Reading a nanobody interface with a helix-turn-helix protein

The target is a helix-turn-helix domain-containing protein from Gammaproteobacteria: MRTKHTKLLDWLKTATDEAVEATGTTRGYLRQIAYGNKVSSAEIASSIELATGGAVTRQELRPDDWSRIWPELTAA

The starting binder is a nanobody of 116 residues: QLQLVESGGGLVQAGGSMRLSCAASGSDDNYVDGWHRQAPGKQRELVAAILRSLTRYDDSVKGRFTISRDNTKNTVYLQMNSLKVEDTAVYYCARSGAPYAPDSYWGQGTQVTVSS

Predicted starting complex, target first:
Amino acid sequence: MRTKHTKLLDWLKTATDEAVEATGTTRGYLRQIAYGNKVSSAEIASSIELATGGAVTRQELRPDDWSRIWPELTAA
Amino acid sequence: QLQLVESGGGLVQAGGSMRLSCAASGSDDNYVDGWHRQAPGKQRELVAAILRSLTRYDDSVKGRFTISRDNTKNTVYLQMNSLKVEDTAVYYCARSGAPYAPDSYWGQGTQVTVSS
């Protein structure tokens, strides 16, 4: 089952080209991530979290390994 | 209401360093803090942004500038090292729900002038 990231799709509807460029990737690739066709790299996931103001998180985008990549997030 | 007050600007020689500060009323980790700059005849551009531990820099300043936040003082800093003449601009701090959000709060700006 593909994991759809609705908040990322919503963000893409109004994101400026500058905001998309700041994620380090393209609108097309971001849509692939949002529909669950691709899993973003750790770098791109961090950039998406910042660009969306925290609405889309690294934990959501990398559900299988975020705690290994960012162990500081488990300590709260 | 939220107010942002910049300080730390001025005149500096190329190769020098300068630290800008932006003090805000109210403390909230939900905001994205940012520094923007506007050089004469150019559009305002994002220089650096910070959300918790996440940071982003414009390519022109990577390795030279560092954004940081002191949550106990509700203050955001921009440490600028290895300054170049092309860094000359008015620097604005901003606080928003997301970078480039239309409802951003802005300071009045501080002039940074880098002389050769």

The site is mostly helical. The binder's CDR2 loop meets target Ala22, Glu49, Leu50, Gly53 and Arg58, while CDR3 rests against target Glu18, Ala19, Ala22, Leu50 and Ala51. Numbering runs sequentially along each chain, without an antibody scheme. All structures and binding effects here are computed, not measured. Each mutant is built on and compared with the running best, initially the starting design.

Q: Binder Arg56, in CDR2, touches target Ala22 and hydrogen-bonds to its backbone. What does asparagine in place of Arg56 do?

A: Predicted affinity is about the same, so arginine stays. Asparagine keeps the hydrogen bond and leans on target Leu50, suggesting that the positive charge is dispensable.

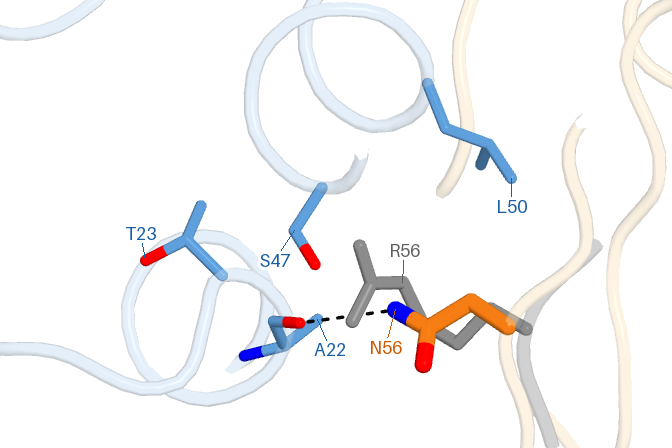
Asparagine (orange) in place of binder Arg56 (gray), with target Ala22, Thr23, Ser47 and Leu50 in blue. The close-ups each come from a single predicted structure, whose polar contacts are dashed; the text follows the consensus of the predictions, so the two can differ.

Q: Binder Val32, in CDR1, grazes target Leu50 and Gly53. How does phenylalanine in place of Val32 fare?

A: The mutant ranks worse and is dropped. No reliable bound structure emerges, so crowding by the larger ring is only a guess.

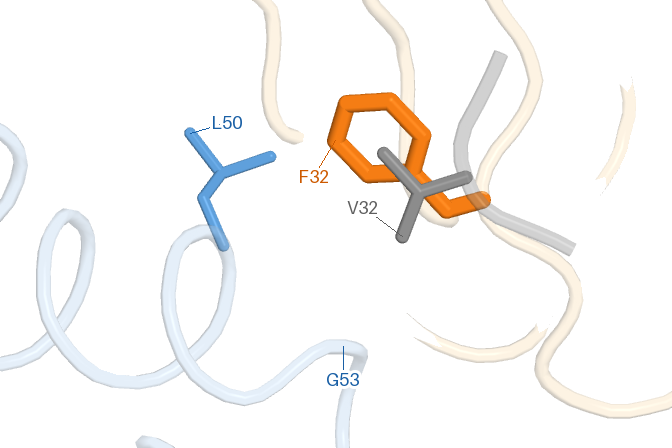
Phenylalanine in place of binder Val32, with target Leu50 and Gly53.

Q: What about tyrosine in place of binder Asn30, a CDR1 residue with no consistent target contact?

A: The edit is computed to be neutral and is not kept. Tyrosine finds no lasting partner either, probably because this position lies outside the interface.

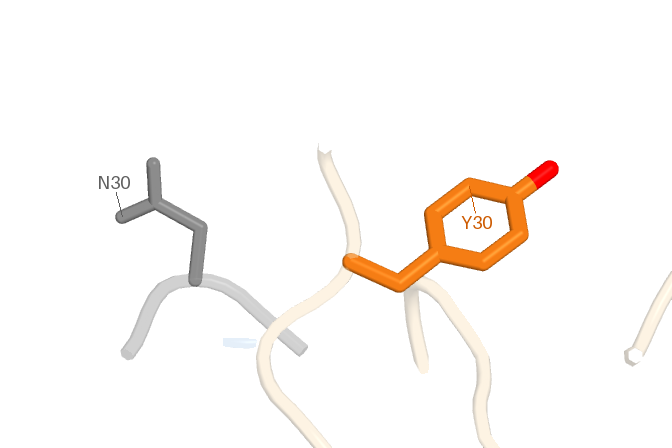
Tyrosine in place of binder Asn30, with the old binder overlaid on the new pose.

Q: Binder Gly97, in CDR3, brushes target Thr52 and Gly53. What happens with glutamine in place of Gly97?

A: The ranking hardly moves, and glycine remains. The added side chain makes no stable contact with the target.

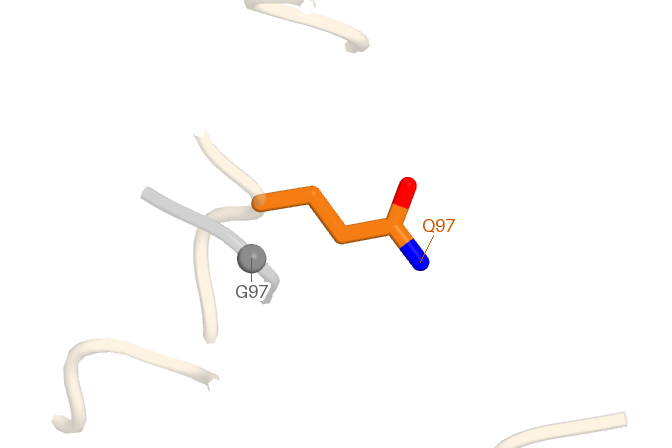
Glutamine in place of binder Gly97, with no target residue near enough to draw.

Q: Binder Leu54, in CDR2, sits against target Glu49, Leu50 and Arg58. What does aspartate in place of Leu54 do?

A: Predicted affinity decreases sharply, so leucine stays. The mutant cannot be placed with confidence. A short, charged side chain probably sacrifices nonpolar packing and may repel target Glu49.

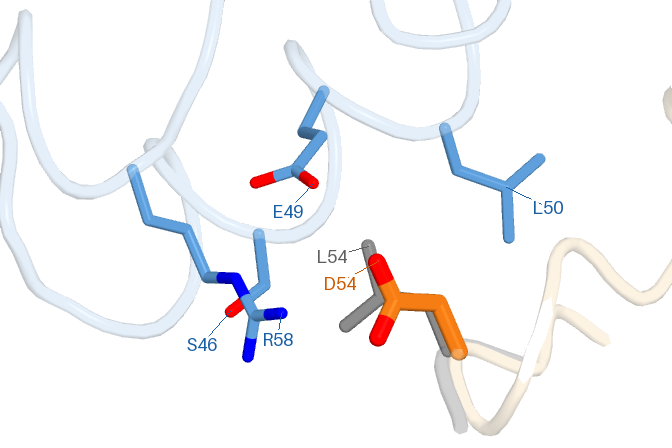
Aspartate in place of binder Leu54, overlaid on the earlier pose, with target Ser46, Glu49, Leu50 and Arg58.

Q: Binder Tyr100, in CDR3, lies along target Glu18, Ala19 and Ala22. How does arginine in place of Tyr100 compare?

A: It ranks far worse and is set aside, with no dependable pose. Arginine could in principle pair with target Glu18, but the neighboring alanines likely suit a flat ring better than a flexible cation.

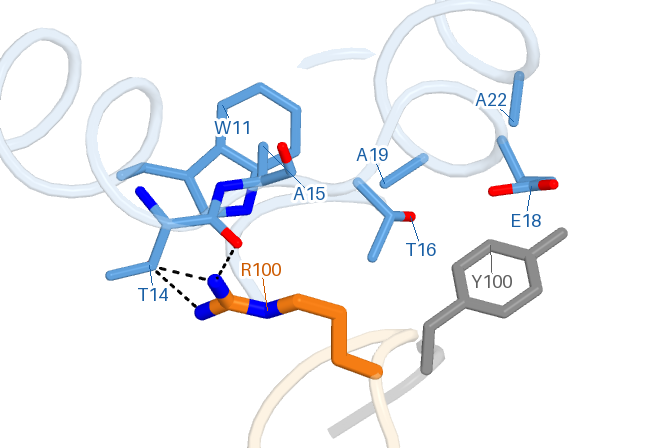
Arginine in place of binder Tyr100, with target residues including Glu18, Ala19 and Ala22.

Q: What follows from leucine in place of binder Arg56, which touches and hydrogen-bonds to target Ala22?

A: Little change in affinity is expected, and the running best stands. The hydrogen bond disappears, but leucine contacts target Ala22 and Leu50, which may compensate.

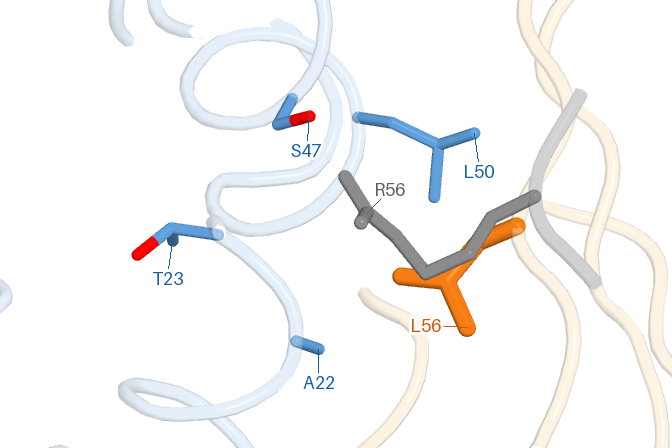
Leucine in place of binder Arg56, with target Ala22, Thr23, Ser47 and Leu50.

Q: How about methionine in place of binder Leu54, against target Glu49, Leu50 and Arg58?

A: This edit is computed to be strongly unfavorable and is discarded. The bound arrangement is uncertain, but since methionine is also nonpolar, leucine's branched shape seems to matter.

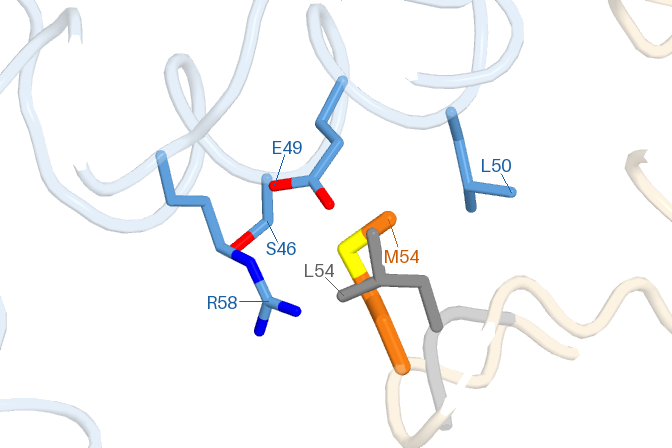
Methionine in place of binder Leu54, with target Ser46, Glu49, Leu50 and Arg58.

Q: Binder Ser53, in CDR2, only just reaches target Arg58. What does aspartate in place of Ser53 do?

A: Predicted affinity increases, and this mutant becomes the running best. Aspartate forms a salt bridge with target Arg58, an attraction that apparently outweighs having negatively charged target Glu72 nearby.

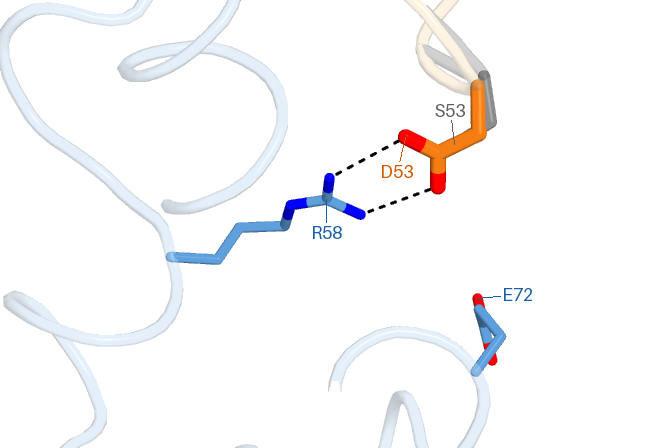
Aspartate in place of binder Ser53, with target Arg58 and Glu72.

Q: What happens with alanine in place of binder Gly97, which skims target Thr52 and Gly53?

A: The mutant ranks about level, so glycine is retained. Alanine makes the same faint contacts, and its methyl group appears to add little.

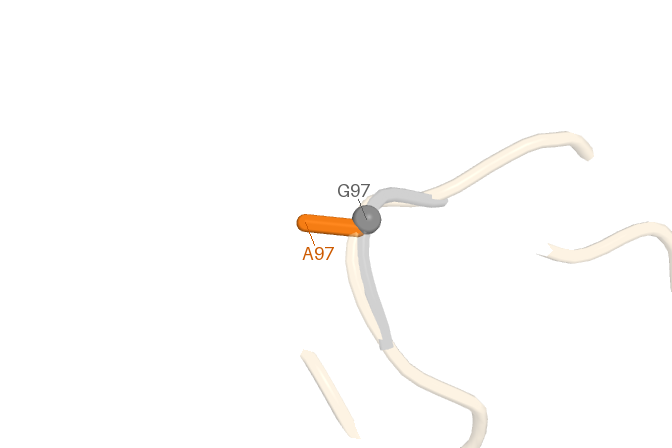
Alanine in place of binder Gly97, with no target residue near enough to draw.

Q: Binder Pro99, in CDR3, presses against target Leu50 and Ala51. How does serine in place of Pro99 fare?

A: It is expected to reduce affinity and is not kept. Serine trades both contacts for glancing ones with target Trp11 and Thr52. It is probably too small and polar for this patch.

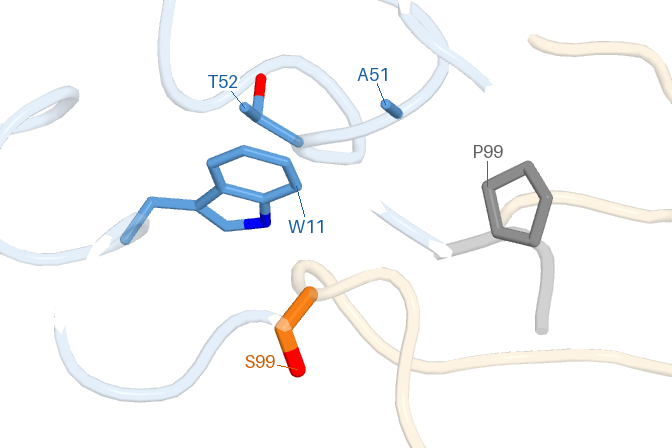
Serine in place of binder Pro99, with the old binder overlaid on the new pose beside target Trp11, Ala51 and Thr52.

Q: Binder Leu54 now contacts target Ser46 as well as Glu49, Leu50 and Arg58. What about asparagine in place of Leu54?

A: The mutant ranks far worse, and leucine remains. There is no trustworthy pose to inspect. Asparagine is uncharged and near leucine in size, so its polarity is the likely problem.

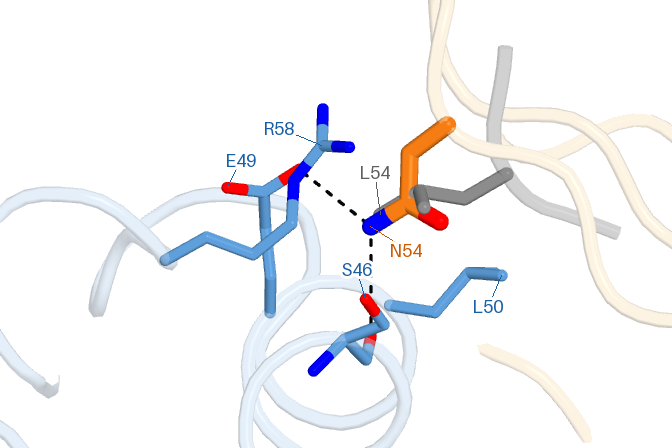
Asparagine in place of binder Leu54, with target Ser46, Glu49, Leu50 and Arg58.

Q: What follows from leucine in place of binder Pro99, against target Leu50 and Ala51?

A: The edit is expected to enhance affinity and joins Asp53 in the running best. Leucine keeps both contacts and adds a hydrogen bond between its backbone and that of target Ala51, while binder Ala98 settles against target Thr52. Leucine has a backbone NH that proline lacks, but so does serine, so the nonpolar side chain probably matters too.

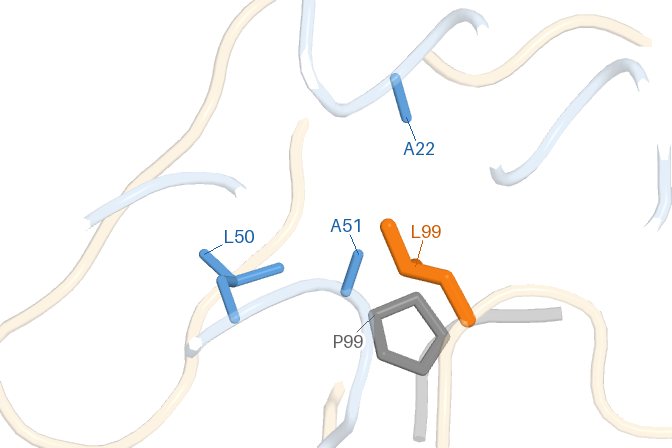
Leucine in place of binder Pro99, with target Ala22, Leu50 and Ala51.

Q: Binder Arg56 still hydrogen-bonds to the backbone of target Ala22. What does proline in place of Arg56 do?

A: Predicted affinity decreases greatly, and the edit is dropped. Proline touches target Leu50 but loses the bond. Binder Leu99 leaves target Ala51 and moves its backbone hydrogen bond to Leu50, while binder Tyr100 trades target Glu18 for Ala22. Leucine at position 56 gave up the Ala22 bond harmlessly, so proline's backbone constraint may instead be shifting the whole interface.

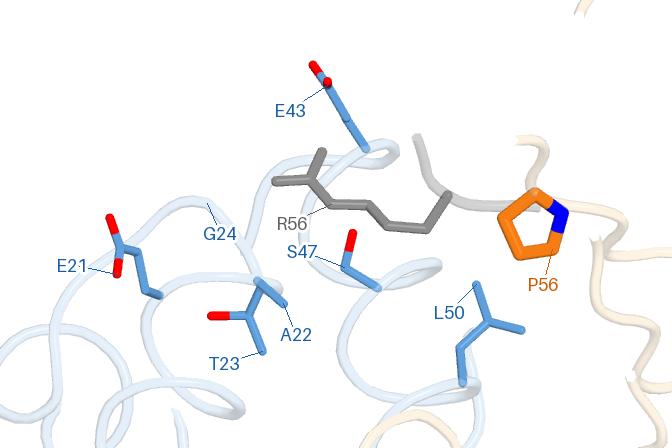
Proline in place of binder Arg56, with target residues including Ala22 and Leu50.

Q: Binder Ala49, in CDR2, lightly touches target Leu50. How does leucine in place of Ala49 compare?

A: It is computed to be unfavorable, so alanine stays. The new side chain rests on target Leu50, but binder Leu99 loses its own contact there. The two may compete for space.

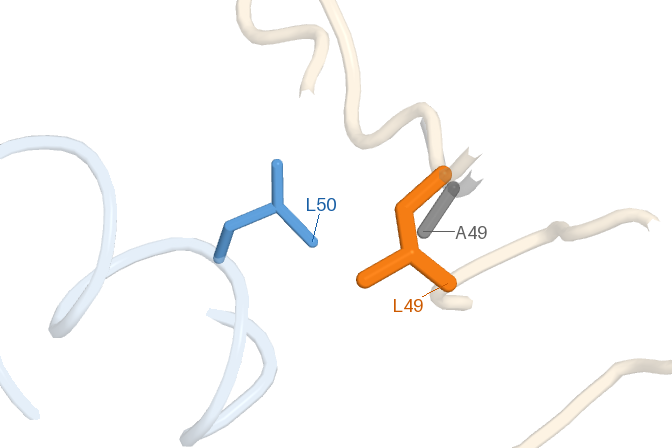
Leucine in place of binder Ala49, with target Leu50.

Q: Binder Tyr100 now lies against target Glu18 and Ala19. What happens with lysine in place of Tyr100?

A: The mutant ranks worse and is set aside. Lysine keeps both partners and binder Leu99 gains target Ala22, so the contacts alone do not explain the result. As with arginine, losing the ring may be the cost.

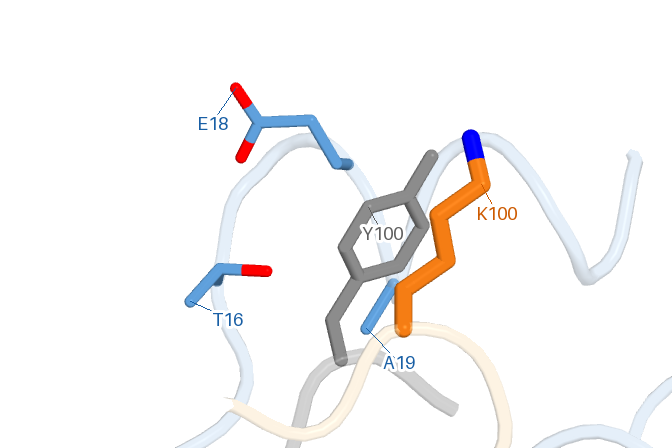
Lysine in place of binder Tyr100, with target Thr16, Glu18 and Ala19.

Q: What about tyrosine in place of binder Arg56, with its hydrogen bond to the backbone of target Ala22?

A: Predicted affinity increases, and the edit enters the running best. Tyrosine gives up the bond and lies against target Ala22 and Leu50. Leucine reached the same pair without benefit, so the broader ring may fit better, although leucine was tried before the edits at binder positions 53 and 99.

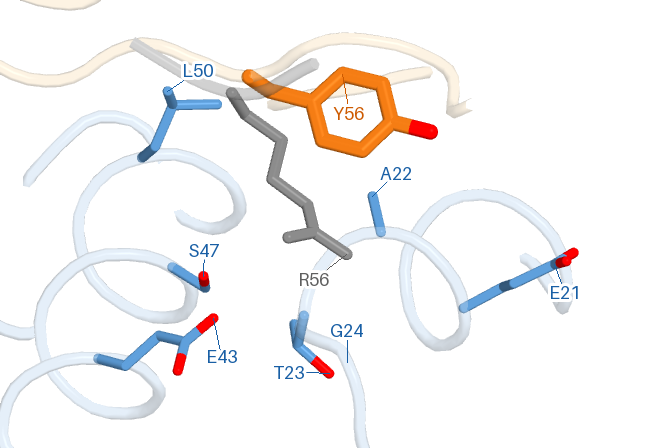
Tyrosine in place of binder Arg56, with target residues including Ala22 and Leu50.

The overall best design carries Asp53, Tyr56 and Leu99: QLQLVESGGGLVQAGGSMRLSCAASGSDDNYVDGWHRQAPGKQRELVAAILRDLTYYDDSVKGRFTISRDNTKNTVYLQMNSLKVEDTAVYYCARSGALYAPDSYWGQGTQVTVSS

It ranks far better than the start, and its interface is predicted with moderate confidence.

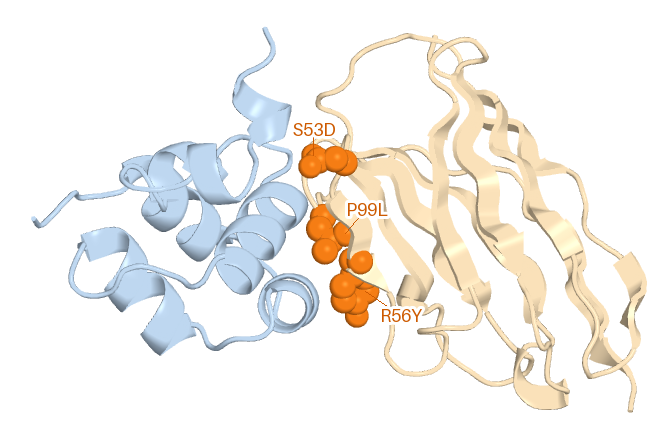
The final complex, with the target pale blue, the binder pale orange and side chains that differ from the start as orange spheres.

The predictions favor nonpolar packing around target Leu50, with complementary charges alongside. Binder position 54 prefers leucine to every alternative tried. Position 56 does best with tyrosine spanning target Ala22 and Leu50, and position 99 with leucine, which combines packing with a backbone hydrogen bond. Position 100 favors tyrosine along target Thr16, Glu18 and Ala19, and position 53 an acid facing target Arg58. In the final model, binder Leu51 also packs around target Leu50 and binder Arg52 pairs with target Glu49, though neither was varied.

The predictions argue against polar residues or methionine at binder position 54, proline at 56, serine at 99, positive charges at 100, and extra bulk at 32 or 49.